The target is a TlpA family protein disulfide reductase from Streptococcus. The site spans two helices and their adjoining loops, and the binder is an antibody Fv, numbered sequentially along each chain.

Target: MLTSNEGAQVQLSDYKFRPKVVVFWASWCPDCQKELPIIQRLYDKYQDKVDFFMVDIVDGERETLETSHQFLRNQGFTFPVYIDQDLQAFKFFDVKAIPTIFIVDKDGIVKQIYVEQGSEEILSKDLKQLIND

Starting binder: VH: EVQLQESGPSLVKPSQTLSLTCSVTGDSITRGMWSWIRKFPGNKLEYMGYINGDGNTYYHPSLKSRISITRDTSKNQHYLQLSSVTTEDTATYYCANLRQHYWGEGTLVTVSA VL: DIVLTQSPATLSVTPGDSVSLSCRASQSVKDELHWYQQKSHESPRLLIKYADILASGIPSRFSGSGSGTDFTLSINSVETEDFGMYFCQQPKAQPVTFGGGTKLEIK

All structures and outcomes here are computed rather than measured. At the start, the light chain meets target Arg41, Asp44, Lys45, Tyr46 and Asp48, while the heavy chain reaches target Gly76. Each mutant is compared with the baseline, the best design so far, and its mutations carry forward only if it becomes the new baseline.

## Mutant 1

Light-chain Val29 in CDR-L1 has no steady target contact, and Leu54 in CDR-L2 grazes target Asp48 and Lys49. Do V29I and L54R make the binder less effective in the prediction?

Result: No, about equally effective, so the baseline stays. The new arginine hydrogen bonds to target Lys49 through its own backbone, with no evident benefit.

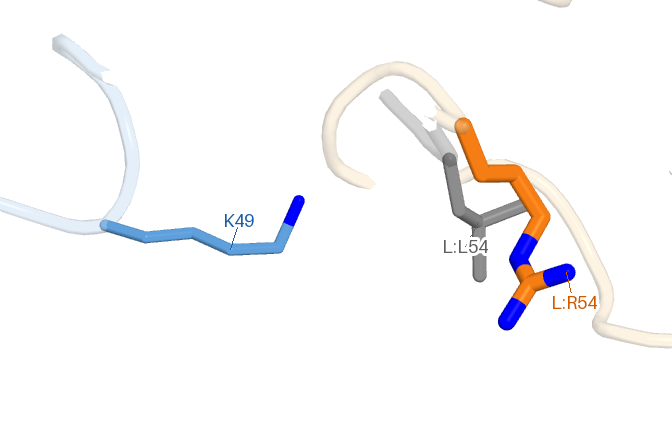
Light-chain L54R beside target Lys49, with the old side chain gray, the new one orange and the target blue. The close-ups each come from a single predicted structure, whose polar contacts are dashed; some don't hold up in repeat predictions, and the text doesn't count them.

## Mutant 2

Light-chain Glu32 in CDR-L1 forms a salt bridge with target Arg41. Is E32H predicted to give the better binder?

Result: No, predicted worse, with no reliable placement on the target. Histidine is mostly uncharged at neutral pH, so it probably cannot replace the acid's attraction to arginine.

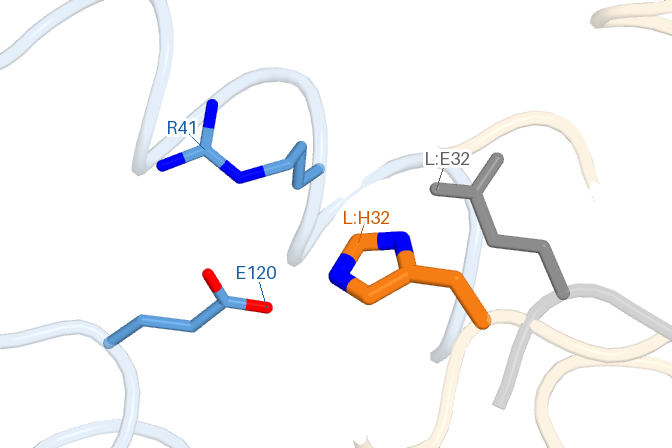
Light-chain E32H with target Arg41 and Glu120.

## Mutant 3

Heavy-chain Arg99 in CDR-H3 hydrogen bonds to the backbone of target Gly76. Light-chain Ser56 in CDR-L2 rests against target Asp48 and bonds to it through its own backbone. Could heavy-chain R99S with light-chain S56N boost predicted affinity?

Result: No, binding is expected to fall, and the pose is uncertain. Serine is probably too short to make the arginine's bond, though either mutation could be responsible.

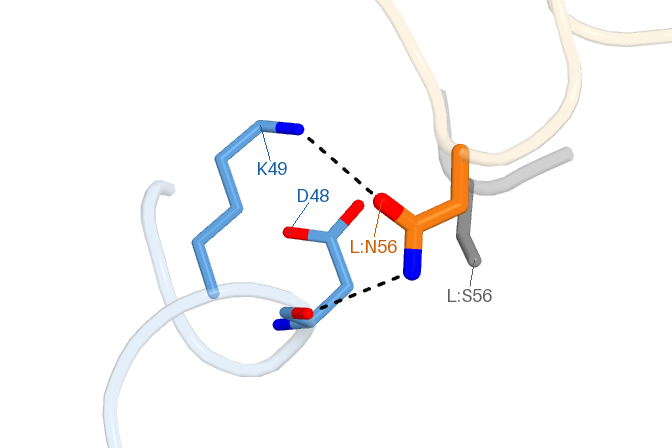
Light-chain S56N with target Asp48 and Lys49.

## Mutant 4

Heavy-chain Gly32 in CDR-H1 brushes target Thr78. Light-chain Lys49, a framework residue, forms a salt bridge with target Asp48 and lies against target Lys45, bonding to its backbone. Do heavy-chain G32S and light-chain K49H make modelled binding less effective?

Result: Yes, less effective. No dependable pose emerges, but a shorter, mostly neutral histidine would plausibly lose the salt bridge.

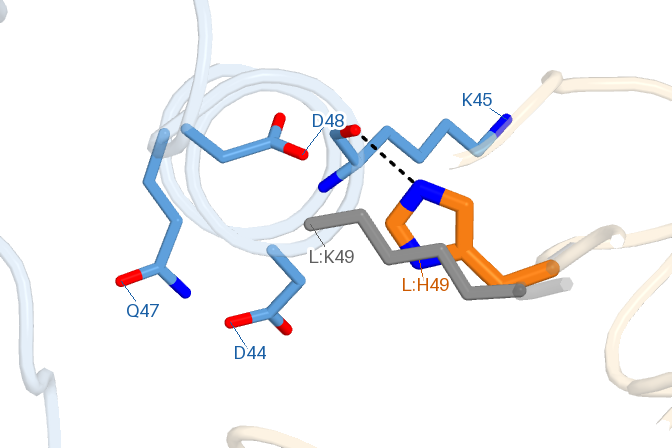
Light-chain K49H with target Asp44, Lys45 and Asp48.

## Mutant 5

Light-chain Glu32 and Lys49 pair with target Arg41 and Asp48. In CDR-L2, Tyr50 lies against target Asp44 and Lys45, and Ile53 against target Lys45 and Tyr46. Is the light-chain E32P, K49G, Y50L and I53L mutant predicted to bind better?

Result: No, predicted worse, and its contacts are unresolved. Removing two salt-bridging side chains is a likely cost, although the packing changes may also matter.

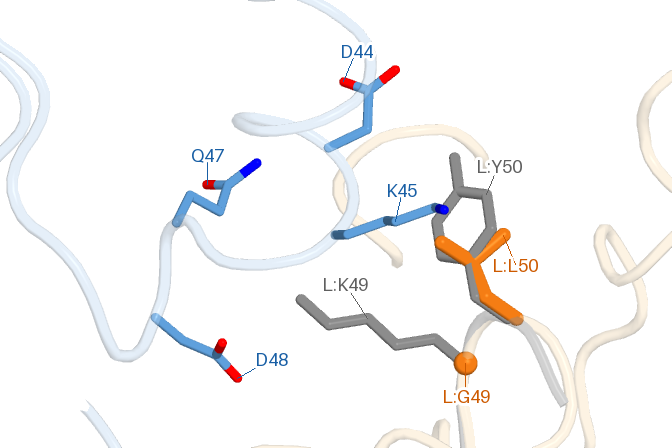
Light-chain Y50L and K49G, overlaid on the baseline pose, with target Asp44, Lys45 and Asp48.

## Mutant 6

Light-chain Lys49, Tyr50 and Ile53 cluster around target Lys45, while neighbouring Leu54 makes only glancing contact. Could K49R, Y50T, I53L and L54A together raise predicted affinity?

Result: No, they likely reduce modelled binding, and the binder cannot be placed with confidence. The positive charge survives, which suggests that side-chain shape matters here too.

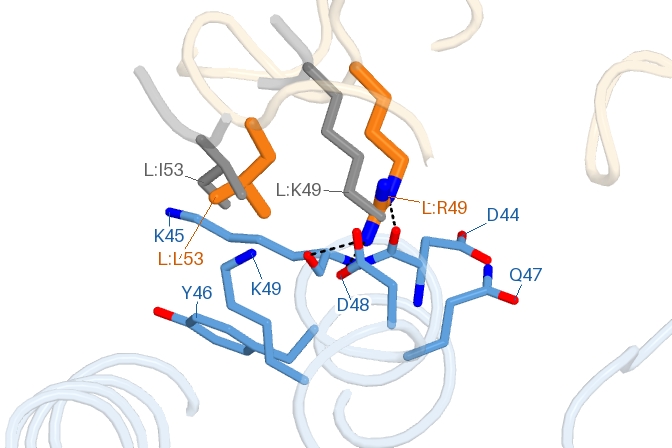
Light-chain K49R and I53L with target Asp44 through Lys49.

## Mutant 7

Heavy-chain Met33 in CDR-H1 makes no lasting contact, and light-chain Ser56 meets target Asp48 through packing and a backbone bond. Do heavy-chain M33F and light-chain S56Q render predicted binding less effective?

Result: No, more effective, and this becomes the baseline. The phenylalanine settles against target Gly76, and the glutamine keeps the packing on target Asp48 without the bond. Light-chain Tyr50 gains a hydrogen bond to target Asp44. A flat ring may suit the backbone that glycine leaves exposed, but neither mutation is tested alone.

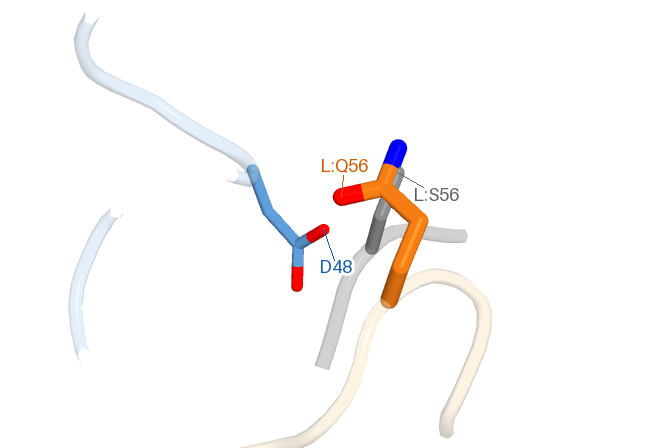
Light-chain S56Q with target Asp48.

## Mutant 8

Heavy-chain Arg31 in CDR-H1 now bonds to the backbone of target Thr78 and Phe79, and heavy-chain Asp54 in CDR-H2 touches target Arg73 and Asn74. Target Asp44 has a salt bridge to heavy-chain Arg99 and a hydrogen bond to light-chain Tyr50. Are heavy-chain R31K, D54G and R99G with light-chain Y50R predicted to improve the binder?

Result: No, predicted far worse, with no trustworthy pose. Replacing both of those partners of target Asp44 is one plausible cause.

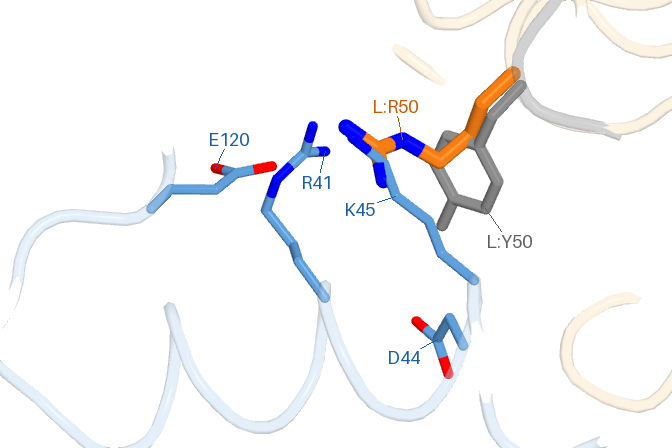
Light-chain Y50R, overlaid on the baseline pose, with target Arg41, Asp44, Lys45 and Glu120.

## Mutant 9

Heavy-chain Asp54 sits against target Arg73 and Asn74, and light-chain Ile53 against target Lys45 and Tyr46. Could heavy-chain D54S with light-chain I53Q strengthen computed binding?

Result: No, a large drop is predicted, and the pose is unclear. A polar amide may cover the target lysine's hydrocarbon stem less well than isoleucine does, though the two effects cannot be separated.

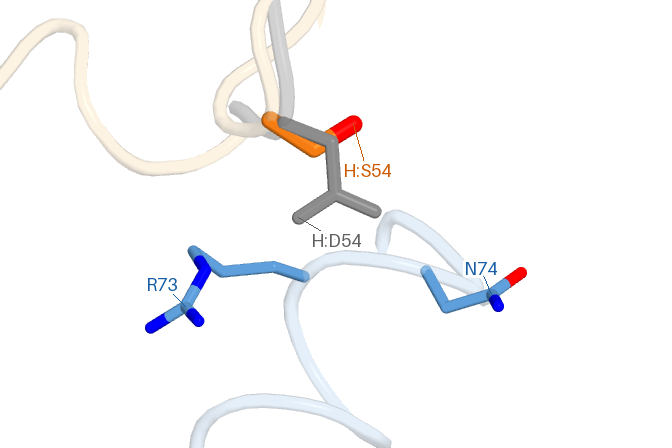
Heavy-chain D54S, overlaid on the baseline pose, with target Arg73 and Asn74.

## Mutant 10

Heavy-chain Arg31 leans on target Thr78 and bonds to the backbone there and at Phe79. Does R31L make the binder less effective in the prediction?

Result: No, about equally effective, and the baseline keeps arginine. Leucine packs against target Leu72 and Arg73 instead, and heavy-chain Arg99 gains contact with target Gln40. The new packing may offset the lost hydrogen bonds.

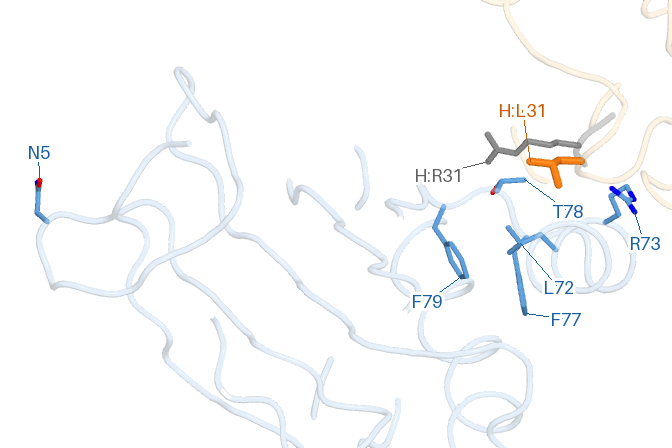
Heavy-chain R31L with target Leu72, Arg73, Thr78 and Phe79.

## Mutant 11

Heavy-chain Thr30 in CDR-H1 only just reaches target Arg73. Is the T30L mutant predicted to be the better binder?

Result: Yes, predicted far better, and it becomes the baseline. Leucine packs against target Arg73, probably because its longer nonpolar side chain fits along the arginine's stem. Elsewhere, heavy-chain Phe33 gains contact with target Gln75, heavy-chain Asn52 bonds to the backbone of target Asn74, and heavy-chain Arg99 meets target Gln40. One mutation thus appears to seat all three heavy-chain loops better.

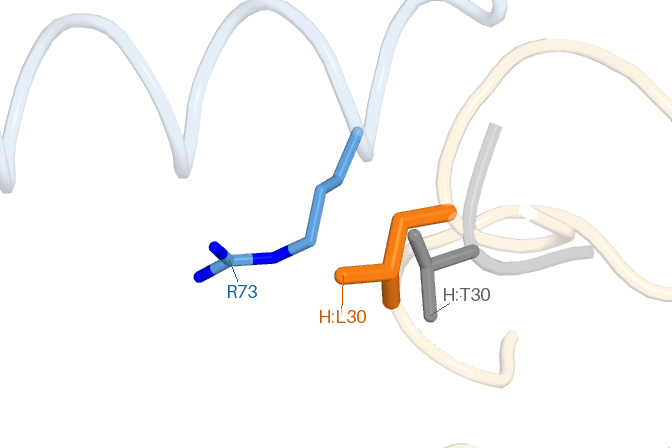
Heavy-chain T30L with target Arg73.

## Mutant 12

Heavy-chain Leu30 rests on target Arg73, which heavy-chain Gly53 skims. Heavy-chain Gly32 grazes target Gly76 through Thr78, and light-chain Tyr50 bonds to target Asp44. Could heavy-chain L30F, G32R and G53R with light-chain Y50E boost predicted affinity?

Result: No, binding is expected to fall sharply, and no convincing pose is found. Arginines may crowd the spaces where glycines fit, and glutamate could repel target Asp44.

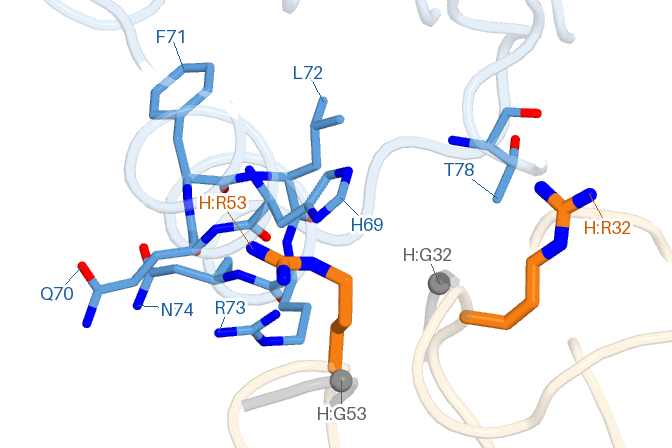
Heavy-chain G53R and G32R, overlaid on the baseline pose, with target His69 through Asn74 and Thr78.

## Mutant 13

Heavy-chain Arg31 bonds to target Thr78, with heavy-chain Gly32 close by. Heavy-chain Asp54 now forms a salt bridge with target Arg73, and light-chain Tyr50 engages target Asp44 and Lys45. Do heavy-chain R31K, G32R and D54N with light-chain Y50P make modelled binding less effective?

Result: Yes, far less effective, leaving the contacts uncertain. Proline lacks tyrosine's aromatic ring and hydroxyl and may distort the loop, while the new arginine may again be too bulky.

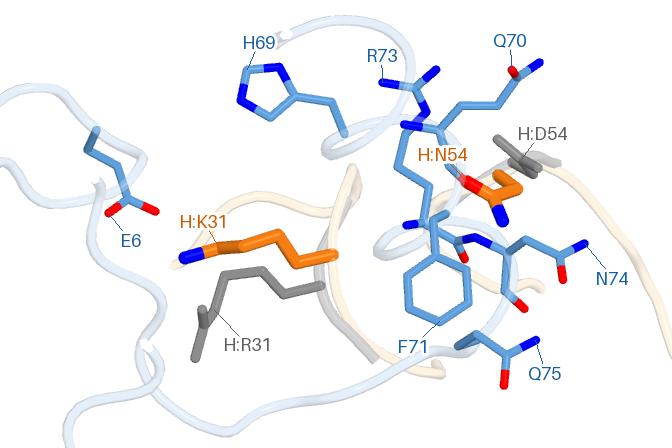
Heavy-chain D54N and R31K, overlaid on the baseline pose, with target residues including Arg73, Asn74 and Gln75.

## Mutant 14

Heavy-chain Asp54 pairs with target Arg73 and touches target Asn74. Heavy-chain Tyr58 (CDR-H2) and light-chain Lys30 (CDR-L1) and Gln94 (CDR-L3) lack steady contacts. Are heavy-chain D54G and Y58S with light-chain K30S and Q94L predicted to give a better binder?

Result: Yes, predicted better, and all four enter the baseline. The glycine trades the salt bridge for a backbone-to-backbone hydrogen bond with target Arg73, and heavy-chain Asn56 gains a bond to target Asn74. Glycine's flexibility may let the loop fit more closely. The other three still make no steady contact, but indirect contributions remain possible.

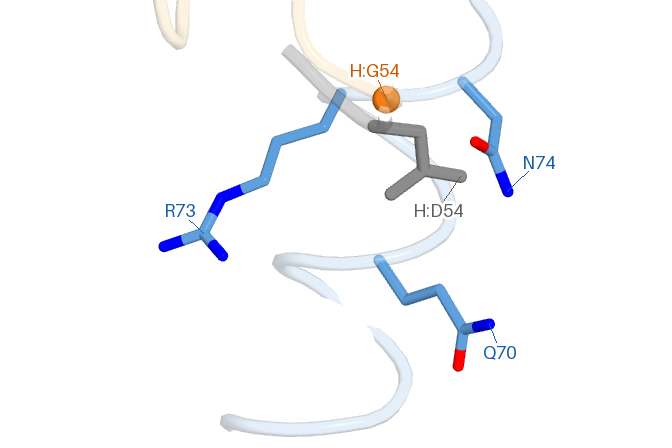
Heavy-chain D54G with target Gln70, Arg73 and Asn74.

## Mutant 15

Heavy-chain Arg31 bonds to target Thr78, and heavy-chain Asn52 and Asn56 to target Asn74. Light-chain Asp31 in CDR-L1 pairs with target Lys45 but lies near the like charge of target Glu120. Could heavy-chain R31H, N52S and N56D with light-chain D31G raise computed affinity?

Result: No, much weaker binding is predicted. The histidine and glycine hold no steady contact, and the serine and aspartate only brush target Asn74. Heavy-chain Gly53 gains a backbone bond with target Arg73, apparently too little to replace the lost polar contacts.

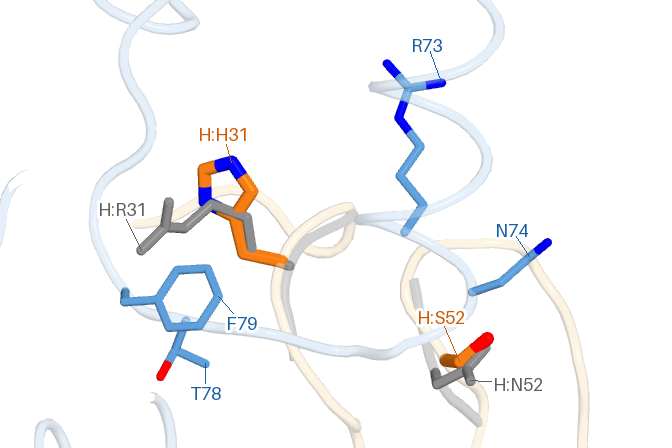
Heavy-chain R31H and N52S with target Arg73, Asn74, Thr78 and Phe79.

## Mutant 16

Heavy-chain Phe33 covers target Gln75 and Gly76, while light-chain Asp31, Lys49 and Ile53 all contact target Lys45. Do heavy-chain F33L and light-chain D31R, K49R and I53W render predicted binding less effective?

Result: Yes, far less effective, with no reliable pose. The charge reversal could repel target Lys45, and the altered shapes may spoil the packing.

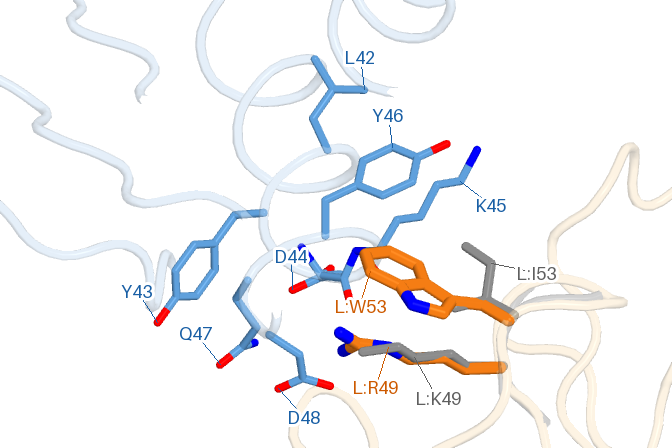
Light-chain K49R and I53W, overlaid on the baseline pose, with target Leu42 through Asp48.

## What the predictions favor

The best design is mutant 14, predicted to bind far better than the start, with a confidently modelled interface. It carries heavy-chain T30L, M33F, D54G and Y58S, and light-chain K30S, S56Q and Q94L.

Final binder: VH: EVQLQESGPSLVKPSQTLSLTCSVTGDSILRGFWSWIRKFPGNKLEYMGYINGGGNTSYHPSLKSRISITRDTSKNQHYLQLSSVTTEDTATYYCANLRQHYWGEGTLVTVSA VL: DIVLTQSPATLSVTPGDSVSLSCRASQSVSDELHWYQQKSHESPRLLIKYADILAQGIPSRFSGSGSGTDFTLSINSVETEDFGMYFCQQPKALPVTFGGGTKLEIK

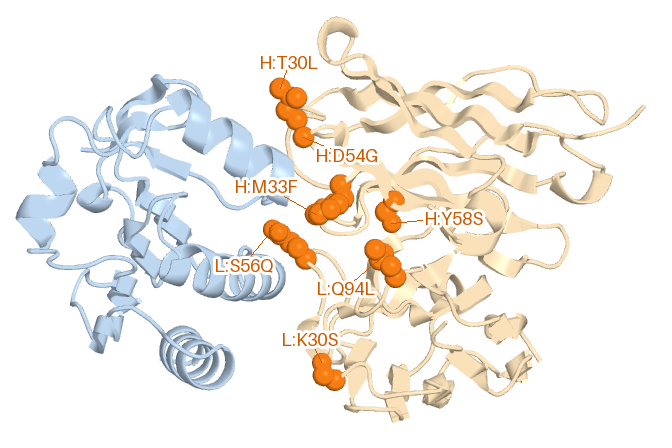
The final complex, with the target pale blue, the binder pale orange and side chains that differ from the start as orange spheres.

Along target Arg73 to Thr78, the predictions favor nonpolar packing combined with hydrogen bonds, mostly to the target backbone. Heavy-chain Leu30 has the clearest support, as the only gain from a single mutation. Heavy-chain Phe33 supplies a flat ring, Gly54 a flexible backbone, Asn52 and Asn56 bonding amides, and Gln100 further packing. Heavy-chain position 31 accepts arginine or leucine where that swap is tested.

Along target Gln40 to Asp48, they favor complementary charges: heavy-chain Arg99 for target Asp44, light-chain Asp31 for target Lys45, and light-chain Lys49 for target Asp48. Light-chain Tyr50, Ile53 and Gln56 pack around them. Light-chain Glu32 is preferred to histidine in the starting design, although its salt bridge is not among the final contacts.

The predictions argue against removing or reversing those charges, replacing light-chain Tyr50 or Ile53, and adding bulk at heavy-chain Gly32 or Gly53. Most of these warnings come from combined mutations, so they apply more firmly to each patch than to any one residue.